The target is a bacterial MmcQ-like protein.

Target sequence: MNPNTTLHKYLINLPAALLDYPFGDDIHVYKVEGKVFAIYFEDAKSKRLNLKCDPVLAEQLRMVFSEVTPGYHMNKKHWNTVDLTGNLPQSEVFKQIDHSYALIVKKLPKAVKQRLRIQHEGLAWLS

Starting nanobody (VHH), numbered sequentially along the chain: EVQLVESGGGVVQPGGSLRLSCAASGFTISSYLMAWYRQAAGIERELIASIFSEGNIGYVDSVKGRFTISRDNSENTMYLQMNSLRAEDTGLYYCARFDYSGFQLFYWGQGTLVTVSS

Modelled complex:
């Protein structure tokens, strides 16, 4: 993914986000404290984003949005795949990214969460 | 404070109709993904319908064509029109708001009881 895209900038600007390429340039893995919160896939026909999601919300999102499907190559209860080539508003994509990120950081060890809160004003809510 | 109050439940014969209401306070319903859930005795709550906007509405297969979810933004109220009711529709009906950024998965009302019996 081009590093100048709005999507990449949104993902990488989340507190303590790091980008990794474990499978080459086609697959972009976004992590916080070593934990995956987003996976971007691009090929000739598609642009897709895997995001962690609460199972209850995931069911609702899949029911109302055709762009949202069970996680591709992920646990389908806890992950969605978002089709970025459809009509899903960018604001909705960003809400789903925020949700995935929040699920991951809330499960970090207490000491790690405390350090992140001190280091990043945007994580003052994290307790 | 976010509050959801369901009403309109009652006893109805099979084939009958009911309209449930979910009055919301502390937030604007048009800004959130909203849903109706139901719970039969001894079973976990199940999603039955969701609304994000008039163009983004979903139903589970068992209620498609019989139930219609809608909202009235001027009254800050969500509705569930239930037609062609069946015995298996009996249960406690909840409205729910899901907060993407919150860690409480959704806010629930107290529920309104629907009984379909012959």
């Amino acid at each position: 993914m081009n590093p100048n895209t709005t999507l990449h900038k949104y993902l990488i600007n989340l507190p303590a986000a790091l980008l990794d390429y474990p499978f080459g340039d086609d697959i972009h893995v976004y992590k916080v404290e070593g934990k995956v919160f987003a996976i971007y896939f691009e090929d000739a026909k598609s642009k897709r984003l895997n995001l962690k999601c609460d199972p209850v919300l995931a069911e609702q999102l899949r029911m109302v949005f055709s762009e949202v499907t069970p996680g591709y190559h992920m646990n389908k209860k806890h992950w969605n795949t978002v089709d970025l080539t459809g009509n899903l508003p960018q604001s909705e994509v960003f809400k789903q990214i925020d949700h995935s990120y929040a699920l991951i950081v809330k499960k970090l060890p207490k000491a790690v969460k405390q350090r992140l809160r001190i280091q990043h004003e945007g994580l003052a809510w994290l307790s | 404070e976010v509050q959801l109050v369901e009403s309109g439940g009652g006893v109805v014969q099979p084939g009958g109709s009911l309209r449930l209401s979910c009055a919301a306070s502390g937030f604007t319903i048009s800004s959130y993904l909203m849903a109706w859930y139901r719970q039969a005795a001894g079973i976990e709550r199940e999603l039955i319908a969701s609304i994000f906007s008039e163009g983004n509405i979903g139903y589970v297969d068992s209620v498609k064509g019989r139930f219609t979810i809608s909202r009235d933004n001027s009254e800050n109220t969500m509705y569930l029109q239930m037609n062609s009711l069946r015995a298996e529709d009996t249960g406690l009906y909840y409205c729910a708001r899901f907060d993407y950024s919150g860690f409480q998965l959704f806010y629930w009302g107290q529920g309104t009881l629907v009984t379909v019996s012959s």

All structures and outcomes here are computed rather than measured, with each effect drawn from a comparison of predicted interfaces.

## Round 1: S50H

What happens when histidine replaces S50 in the binder's CDR2?

Result: S50H underperforms badly in silico, so the starting design remains the baseline. Serine only grazes target Q60, M63 and V64, and with histidine no reliable complex is predicted. The site probably lacks room for a ring.

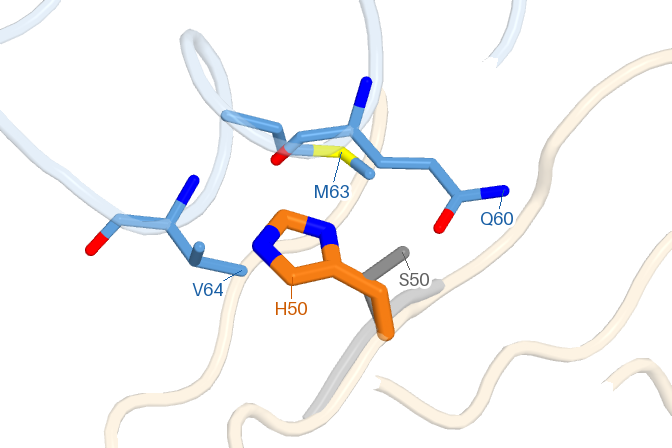
S50H laid onto the baseline's pose, with the old side chain gray, the new one orange and target Q60, M63 and V64 blue. In every panel, a dashed line is a polar contact in that particular model; the text follows the consensus of the predictions, so the two can differ.

## Round 2: N56Q

Does it matter if N56Q lengthens a CDR2 amide side chain by one carbon?

Result: The substitution is predicted to be harmless but no help, and is not kept. Glutamine still rests against target F65 but loses asparagine's hydrogen bond to the backbone of target V64. Shifts elsewhere, including a new hydrogen bond from binder E54 to target S91, may compensate.

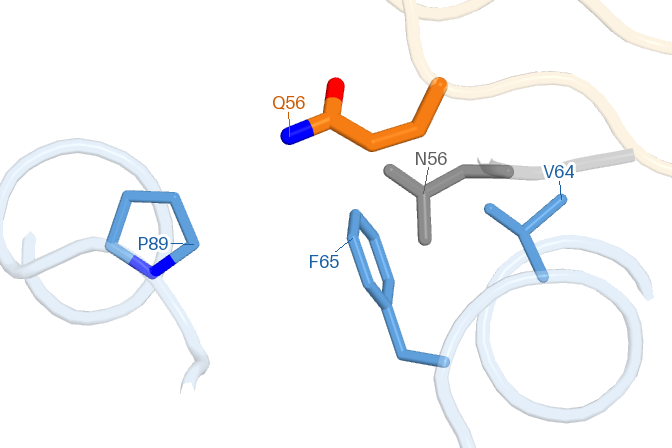
N56Q beside target V64, F65 and P89.

## Round 3: F98W

How does the binder fare with a larger aromatic ring in CDR3, through F98W?

Result: Tryptophan is expected to reduce affinity sharply, and the baseline stands. Phenylalanine lies against target L57, whereas the variant cannot be placed on the target with confidence. The double ring is plausibly too bulky.

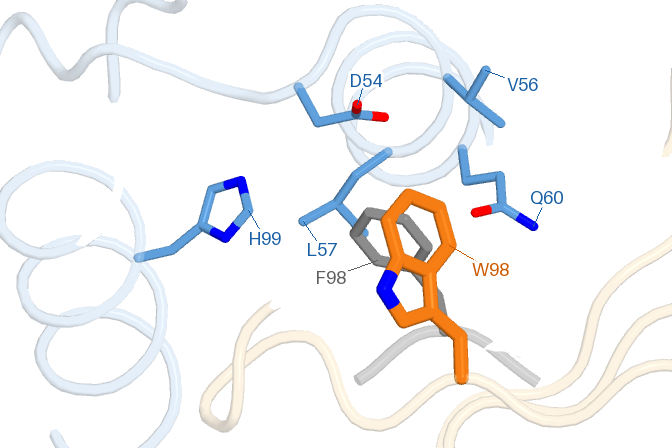
F98W among target D54, V56, L57, Q60 and H99.

## Round 4: F52S

What follows when F52S trades a CDR2 ring for a small hydroxyl group?

Result: F52S outperforms the baseline in silico and is carried forward. Serine touches target F65 just as phenylalanine does, so the contacts do not explain the gain. A small polar residue may simply sit more comfortably here.

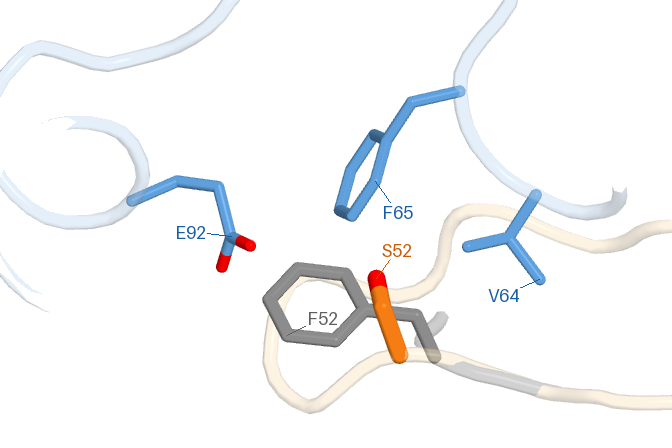
F52S with target V64, F65 and E92.

## Round 5: F98I

How does branched, aliphatic isoleucine compare with F98 in CDR3?

Result: F98I is expected to enhance affinity and joins F52S in the baseline. With S52 present, phenylalanine only brushes target L57 and Q60, while isoleucine packs against both. Binder Y37 also gains packing with target V56, and binder S50 with target Q60, although contacts with target E59 and V64 are lost. Removing the ring may let this patch settle closer.

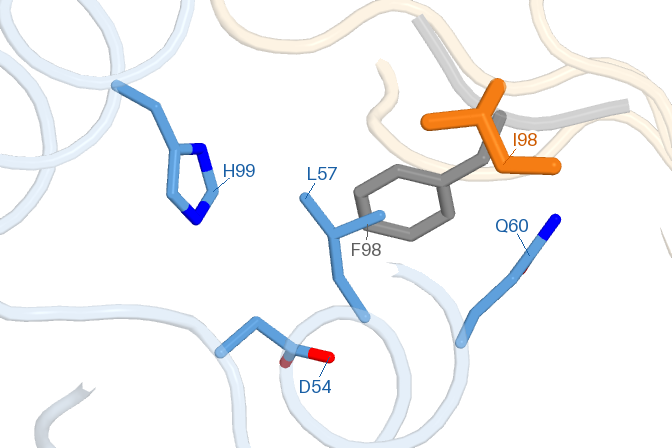
F98I near target D54, L57, Q60 and H99.

## Round 6: E54K

What does reversing a CDR2 charge with E54K do?

Result: The reversal is predicted to be harmful, and E54 stays. Glutamate sits near the like charge of target E92, so lysine looks attractive on paper. Yet it forms no salt bridge and only skims target P89. The contacts leave the loss unexplained.

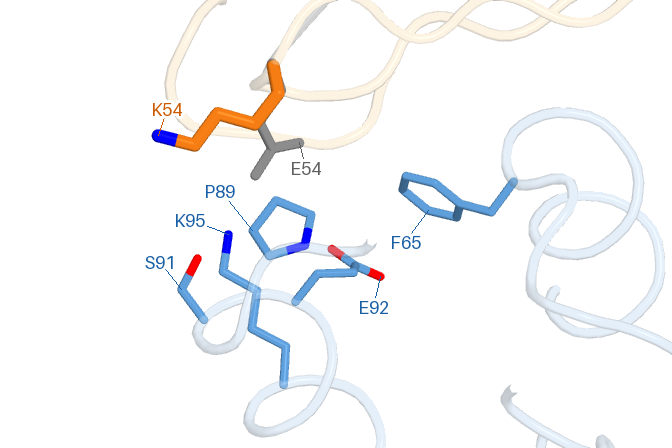
E54K with target F65, P89, S91, E92 and K95.

## Round 7: Y100K

What is the effect of a flexible, positive lysine in place of Y100 in CDR3?

Result: Y100K is expected to reduce affinity severely and is dropped. Tyrosine nestles against target L61, E92, K95, Q96 and H99, hydrogen bonding to E92 and, through its own backbone, to H99. With lysine, no dependable binding mode emerges. A slender chain probably cannot replace the ring's broad packing, even with an acidic partner nearby.

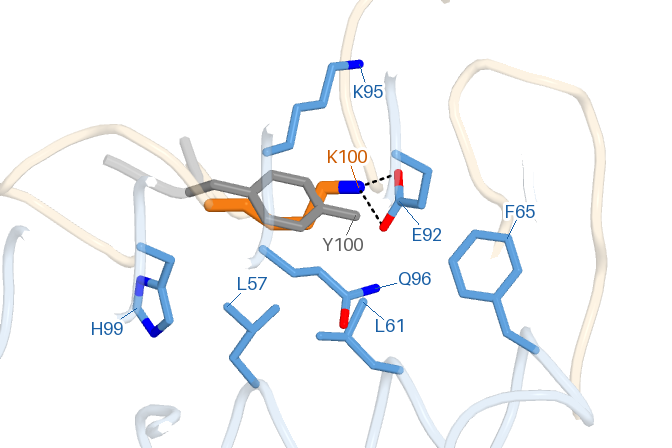
Y100K amid target L61, E92, K95, Q96 and H99.

## Round 8: I29F

Does it make a difference when I29F puts an aromatic ring into CDR1?

Result: This variant underperforms in silico and is set aside. Neither residue keeps a steady hold on the target, but binder I98 loses its packing with target L57. The effect is presumably indirect, perhaps through the shape of CDR1.

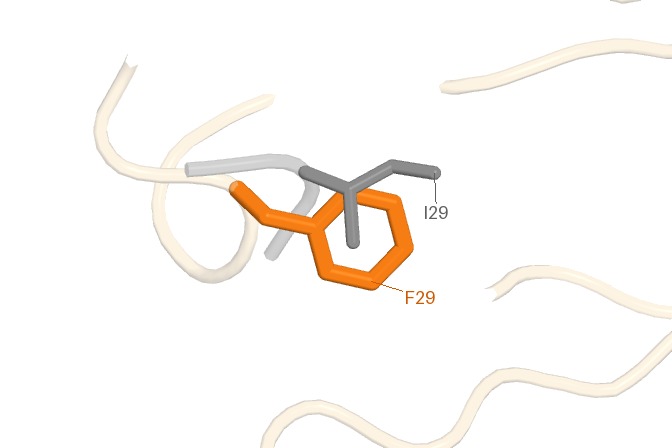
I29F, with no target residue close enough to be drawn.

## Round 9: S101I

What comes of making a polar CDR3 position hydrophobic with S101I?

Result: Predicted affinity is about the same, and the baseline keeps serine. Isoleucine preserves packing with target D98 but gives up serine's hydrogen bonds to the target backbone at D98 and H99. Binder S50 also loses its hold on target Q60. A new hydrogen bond between binder S53 and target K95 may help offset these losses.

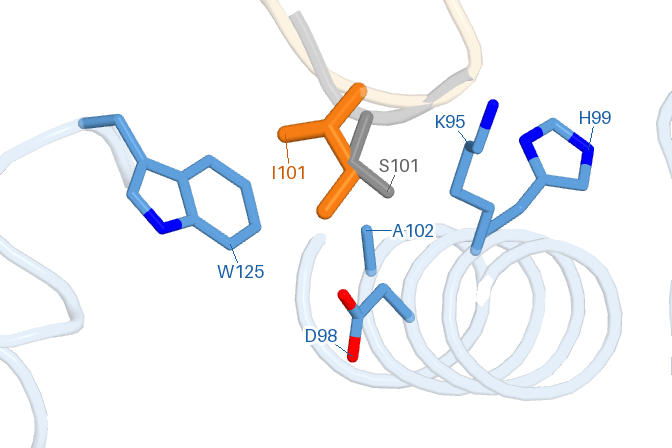
S101I near target K95, D98, H99, A102 and W125.

## Round 10: S50F

How does CDR2 respond to the nonpolar ring introduced by S50F?

Result: Phenylalanine is predicted to be very harmful and is not adopted. In this baseline, serine both touches target Q60 and hydrogen bonds to it, while the variant yields no convincing complex. As with histidine, crowding is a likely cause.

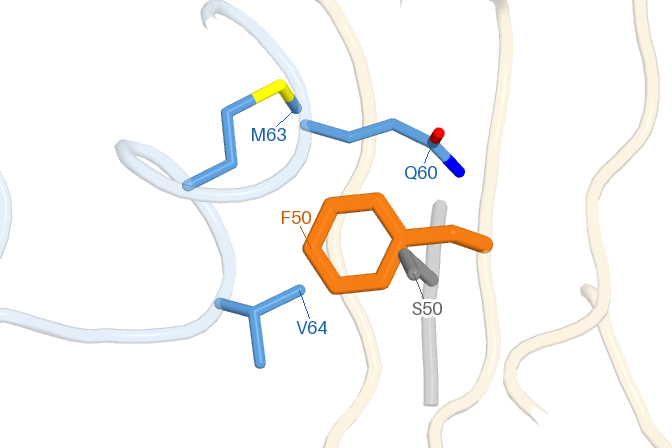
S50F facing target Q60, M63 and V64.

## Round 11: M34N

What if M34N makes a CDR1 side chain shorter and more polar?

Result: The substitution is expected to reduce affinity, so methionine remains. Either residue makes only glancing contact with target Q60. Binder Y100 loses packing with target Q96, but other contacts appear, leaving no clear explanation. Methionine here usually points into a nanobody's core, which asparagine may fill poorly.

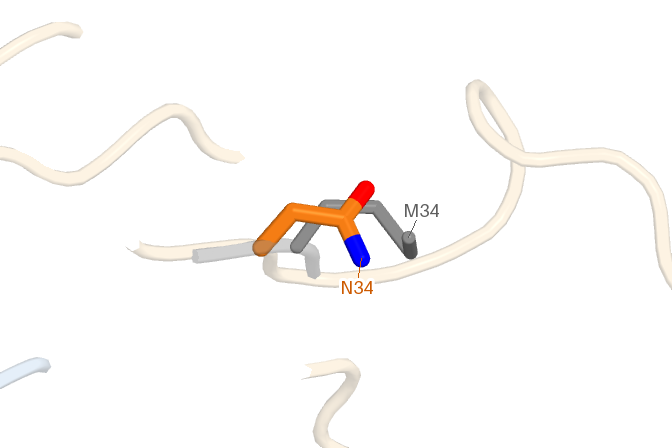
M34N, with no target residue near enough to be shown.

## Round 12: N56V

How does hydrophobic valine perform in place of N56 in CDR2?

Result: N56V underperforms by a wide margin in silico and is discarded. Asparagine leans on target F65, whereas valine meets target V64 instead. Binder I98 also loses packing with target L57, and binder Y100 with target H99. Since glutamine is tolerated in round 2, this position may prefer a polar side chain that reaches target F65.

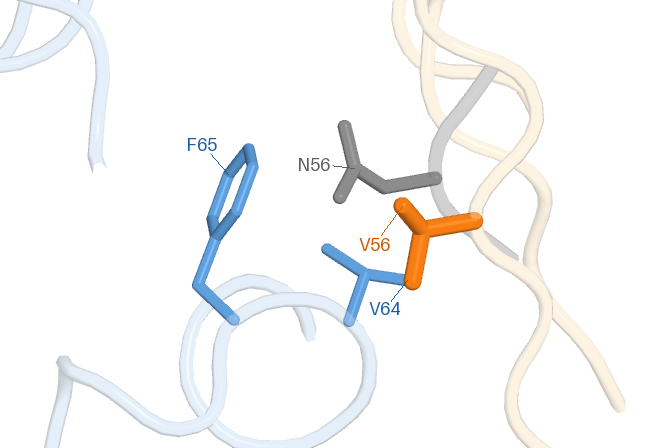
N56V beside target V64 and F65.

## Round 13: S52V

What changes when S52V exchanges a CDR2 serine for a branched, nonpolar residue?

Result: Valine is predicted to be strongly harmful, and S52 stays. Contact with target F65 persists, but binder I98 slips away from target L57. Both phenylalanine and the much smaller valine trail serine, which suggests that polarity or shape matters here beyond size alone.

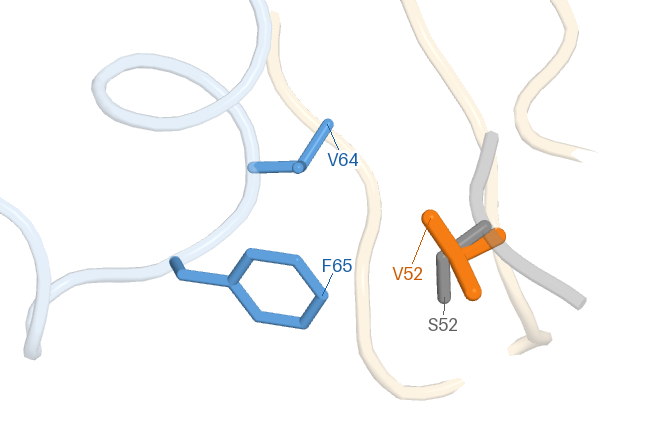
S52V next to target V64 and F65.

## Round 14: I98Q

What happens when I98Q brings a polar amide into CDR3?

Result: Glutamine is predicted to be harmless, with no clear gain, so I98 is retained. Both residues pack against target L57 and Q60. Given the poorer showing of phenylalanine and tryptophan, a nonaromatic shape of moderate size seems to count for more than hydrophobicity.

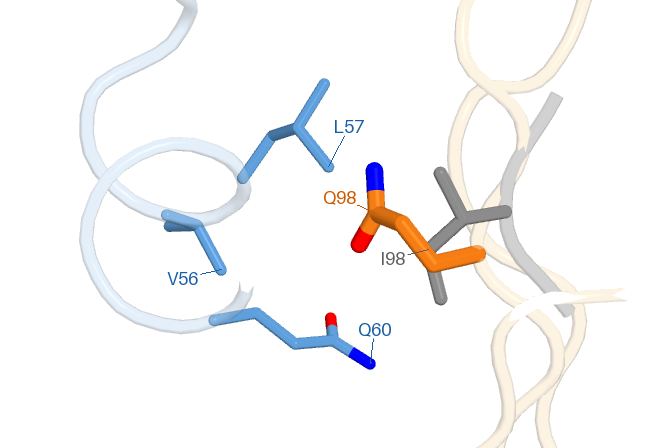
I98Q with target V56, L57 and Q60.

## Round 15: A35T

What does A35T do by adding a hydroxyl and a methyl group in CDR1?

Result: In silico, threonine underperforms alanine and is not kept. Alanine scarcely reaches target Q60, and threonine hydrogen bonds to it. However, binder S50 loses its own bond to that glutamine, binder L33 stops packing against it, and binder Y37 parts from target V56. The new bond apparently costs more than it returns.

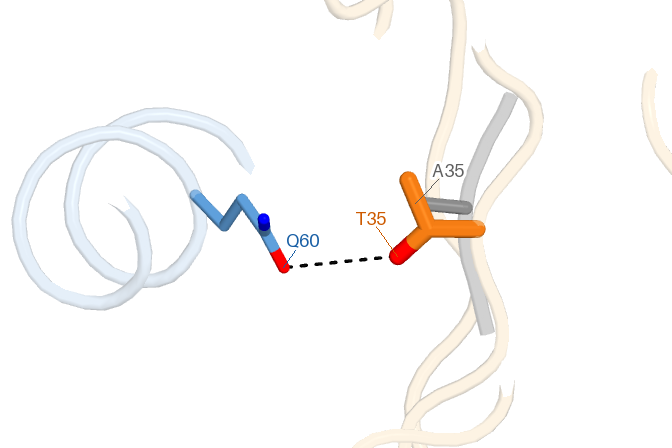
A35T beside target Q60.

## Round 16: S50D

How does a short acidic side chain, introduced by S50D, fare in CDR2?

Result: Aspartate is expected to reduce affinity greatly, leaving the baseline unchanged. It lies against target M63 and V64, giving up serine's hydrogen bond and packing with target Q60. Even this modest increase in size may be too much, and the charge could add a penalty.

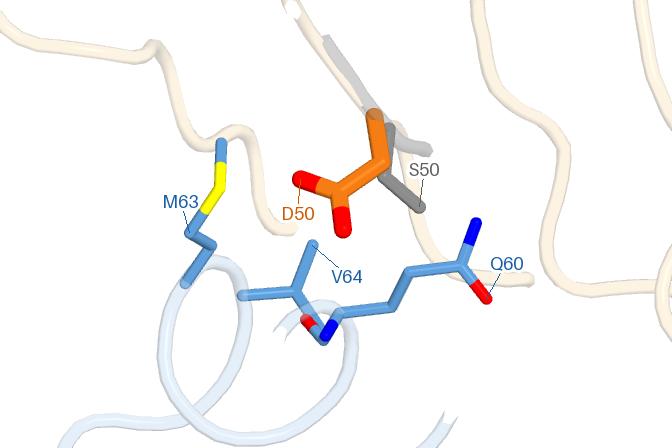
S50D near target Q60, M63 and V64.

## Round 17: S50Y

What if S50Y keeps a hydroxyl at this CDR2 position but mounts it on a ring?

Result: Tyrosine is predicted to be highly harmful, and serine stays. Where serine hydrogen bonds to target Q60, the variant has no trustworthy bound arrangement. A hydroxyl alone seems insufficient, consistent with a tight space that disfavors all the larger residues tried.

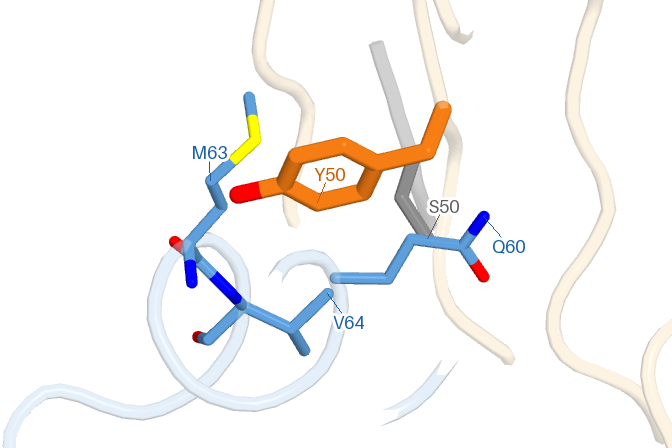
S50Y with target Q60, M63 and V64.

## Round 18: F103P

What follows when F103P replaces a CDR3 aromatic residue with proline?

Result: F103P is predicted to be helpful and enters the baseline. Neither proline nor the phenylalanine it replaces makes lasting contact with the target in this background, so direct contacts do not explain the gain. Proline restricts the backbone and may steady the loop in a suitable shape.

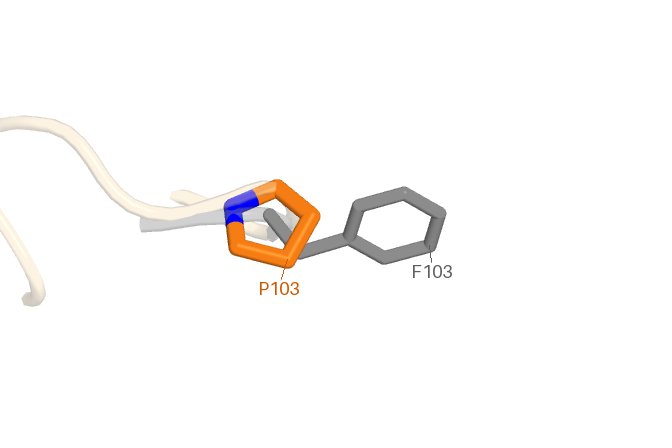
F103P, with no target residue close enough to appear.

## The best design and what the target favors

The best design in the series carries F52S, F98I and F103P. It far outperforms the starting design in silico, and its interface is predicted with confidence.

Final sequence: EVQLVESGGGVVQPGGSLRLSCAASGFTISSYLMAWYRQAAGIERELIASISSEGNIGYVDSVKGRFTISRDNSENTMYLQMNSLRAEDTGLYYCARIDYSGPQLFYWGQGTLVTVSS

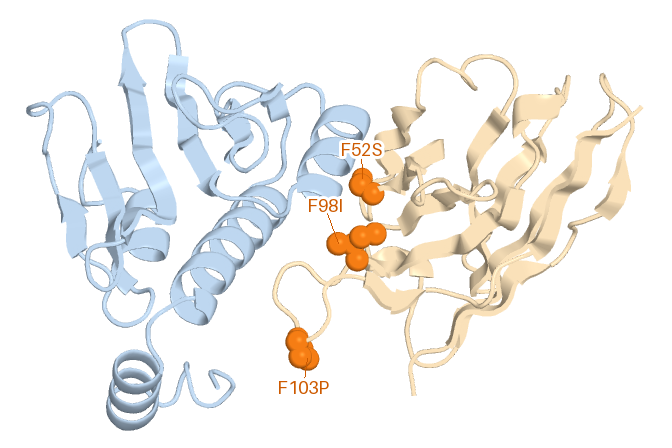
The whole final complex, with the target pale blue, the binder pale orange and the side chains that differ from the start as orange spheres.

The predictions favor a binder that surrounds target Q60 without crowding it. Binder Y37 and S50 supply hydrogen bonds, while binder L33, L47 and I98 supply packing. Serine is strongly preferred at binder position 50, and position 98 suits a medium-sized, nonaromatic residue such as isoleucine or glutamine.

Binder Y100 appears to be another anchor, spreading its ring across target L61 and the helix bearing E92, K95, Q96 and H99. Beside target F65, the predictions favor polar binder residues: serine at 52 and an amide at 56. In CDR3, position 101 accepts serine or isoleucine, and proline is preferred to phenylalanine at 103.

The binder substitutions most disfavored are rings or aspartate at 50, valine at 52 or 56, tryptophan at 98 and lysine at 100. The predictions also favor keeping binder I29, M34, A35 and E54: residues with little target contact can still matter, and neither an added hydrogen bond nor a removed like charge guarantees a gain.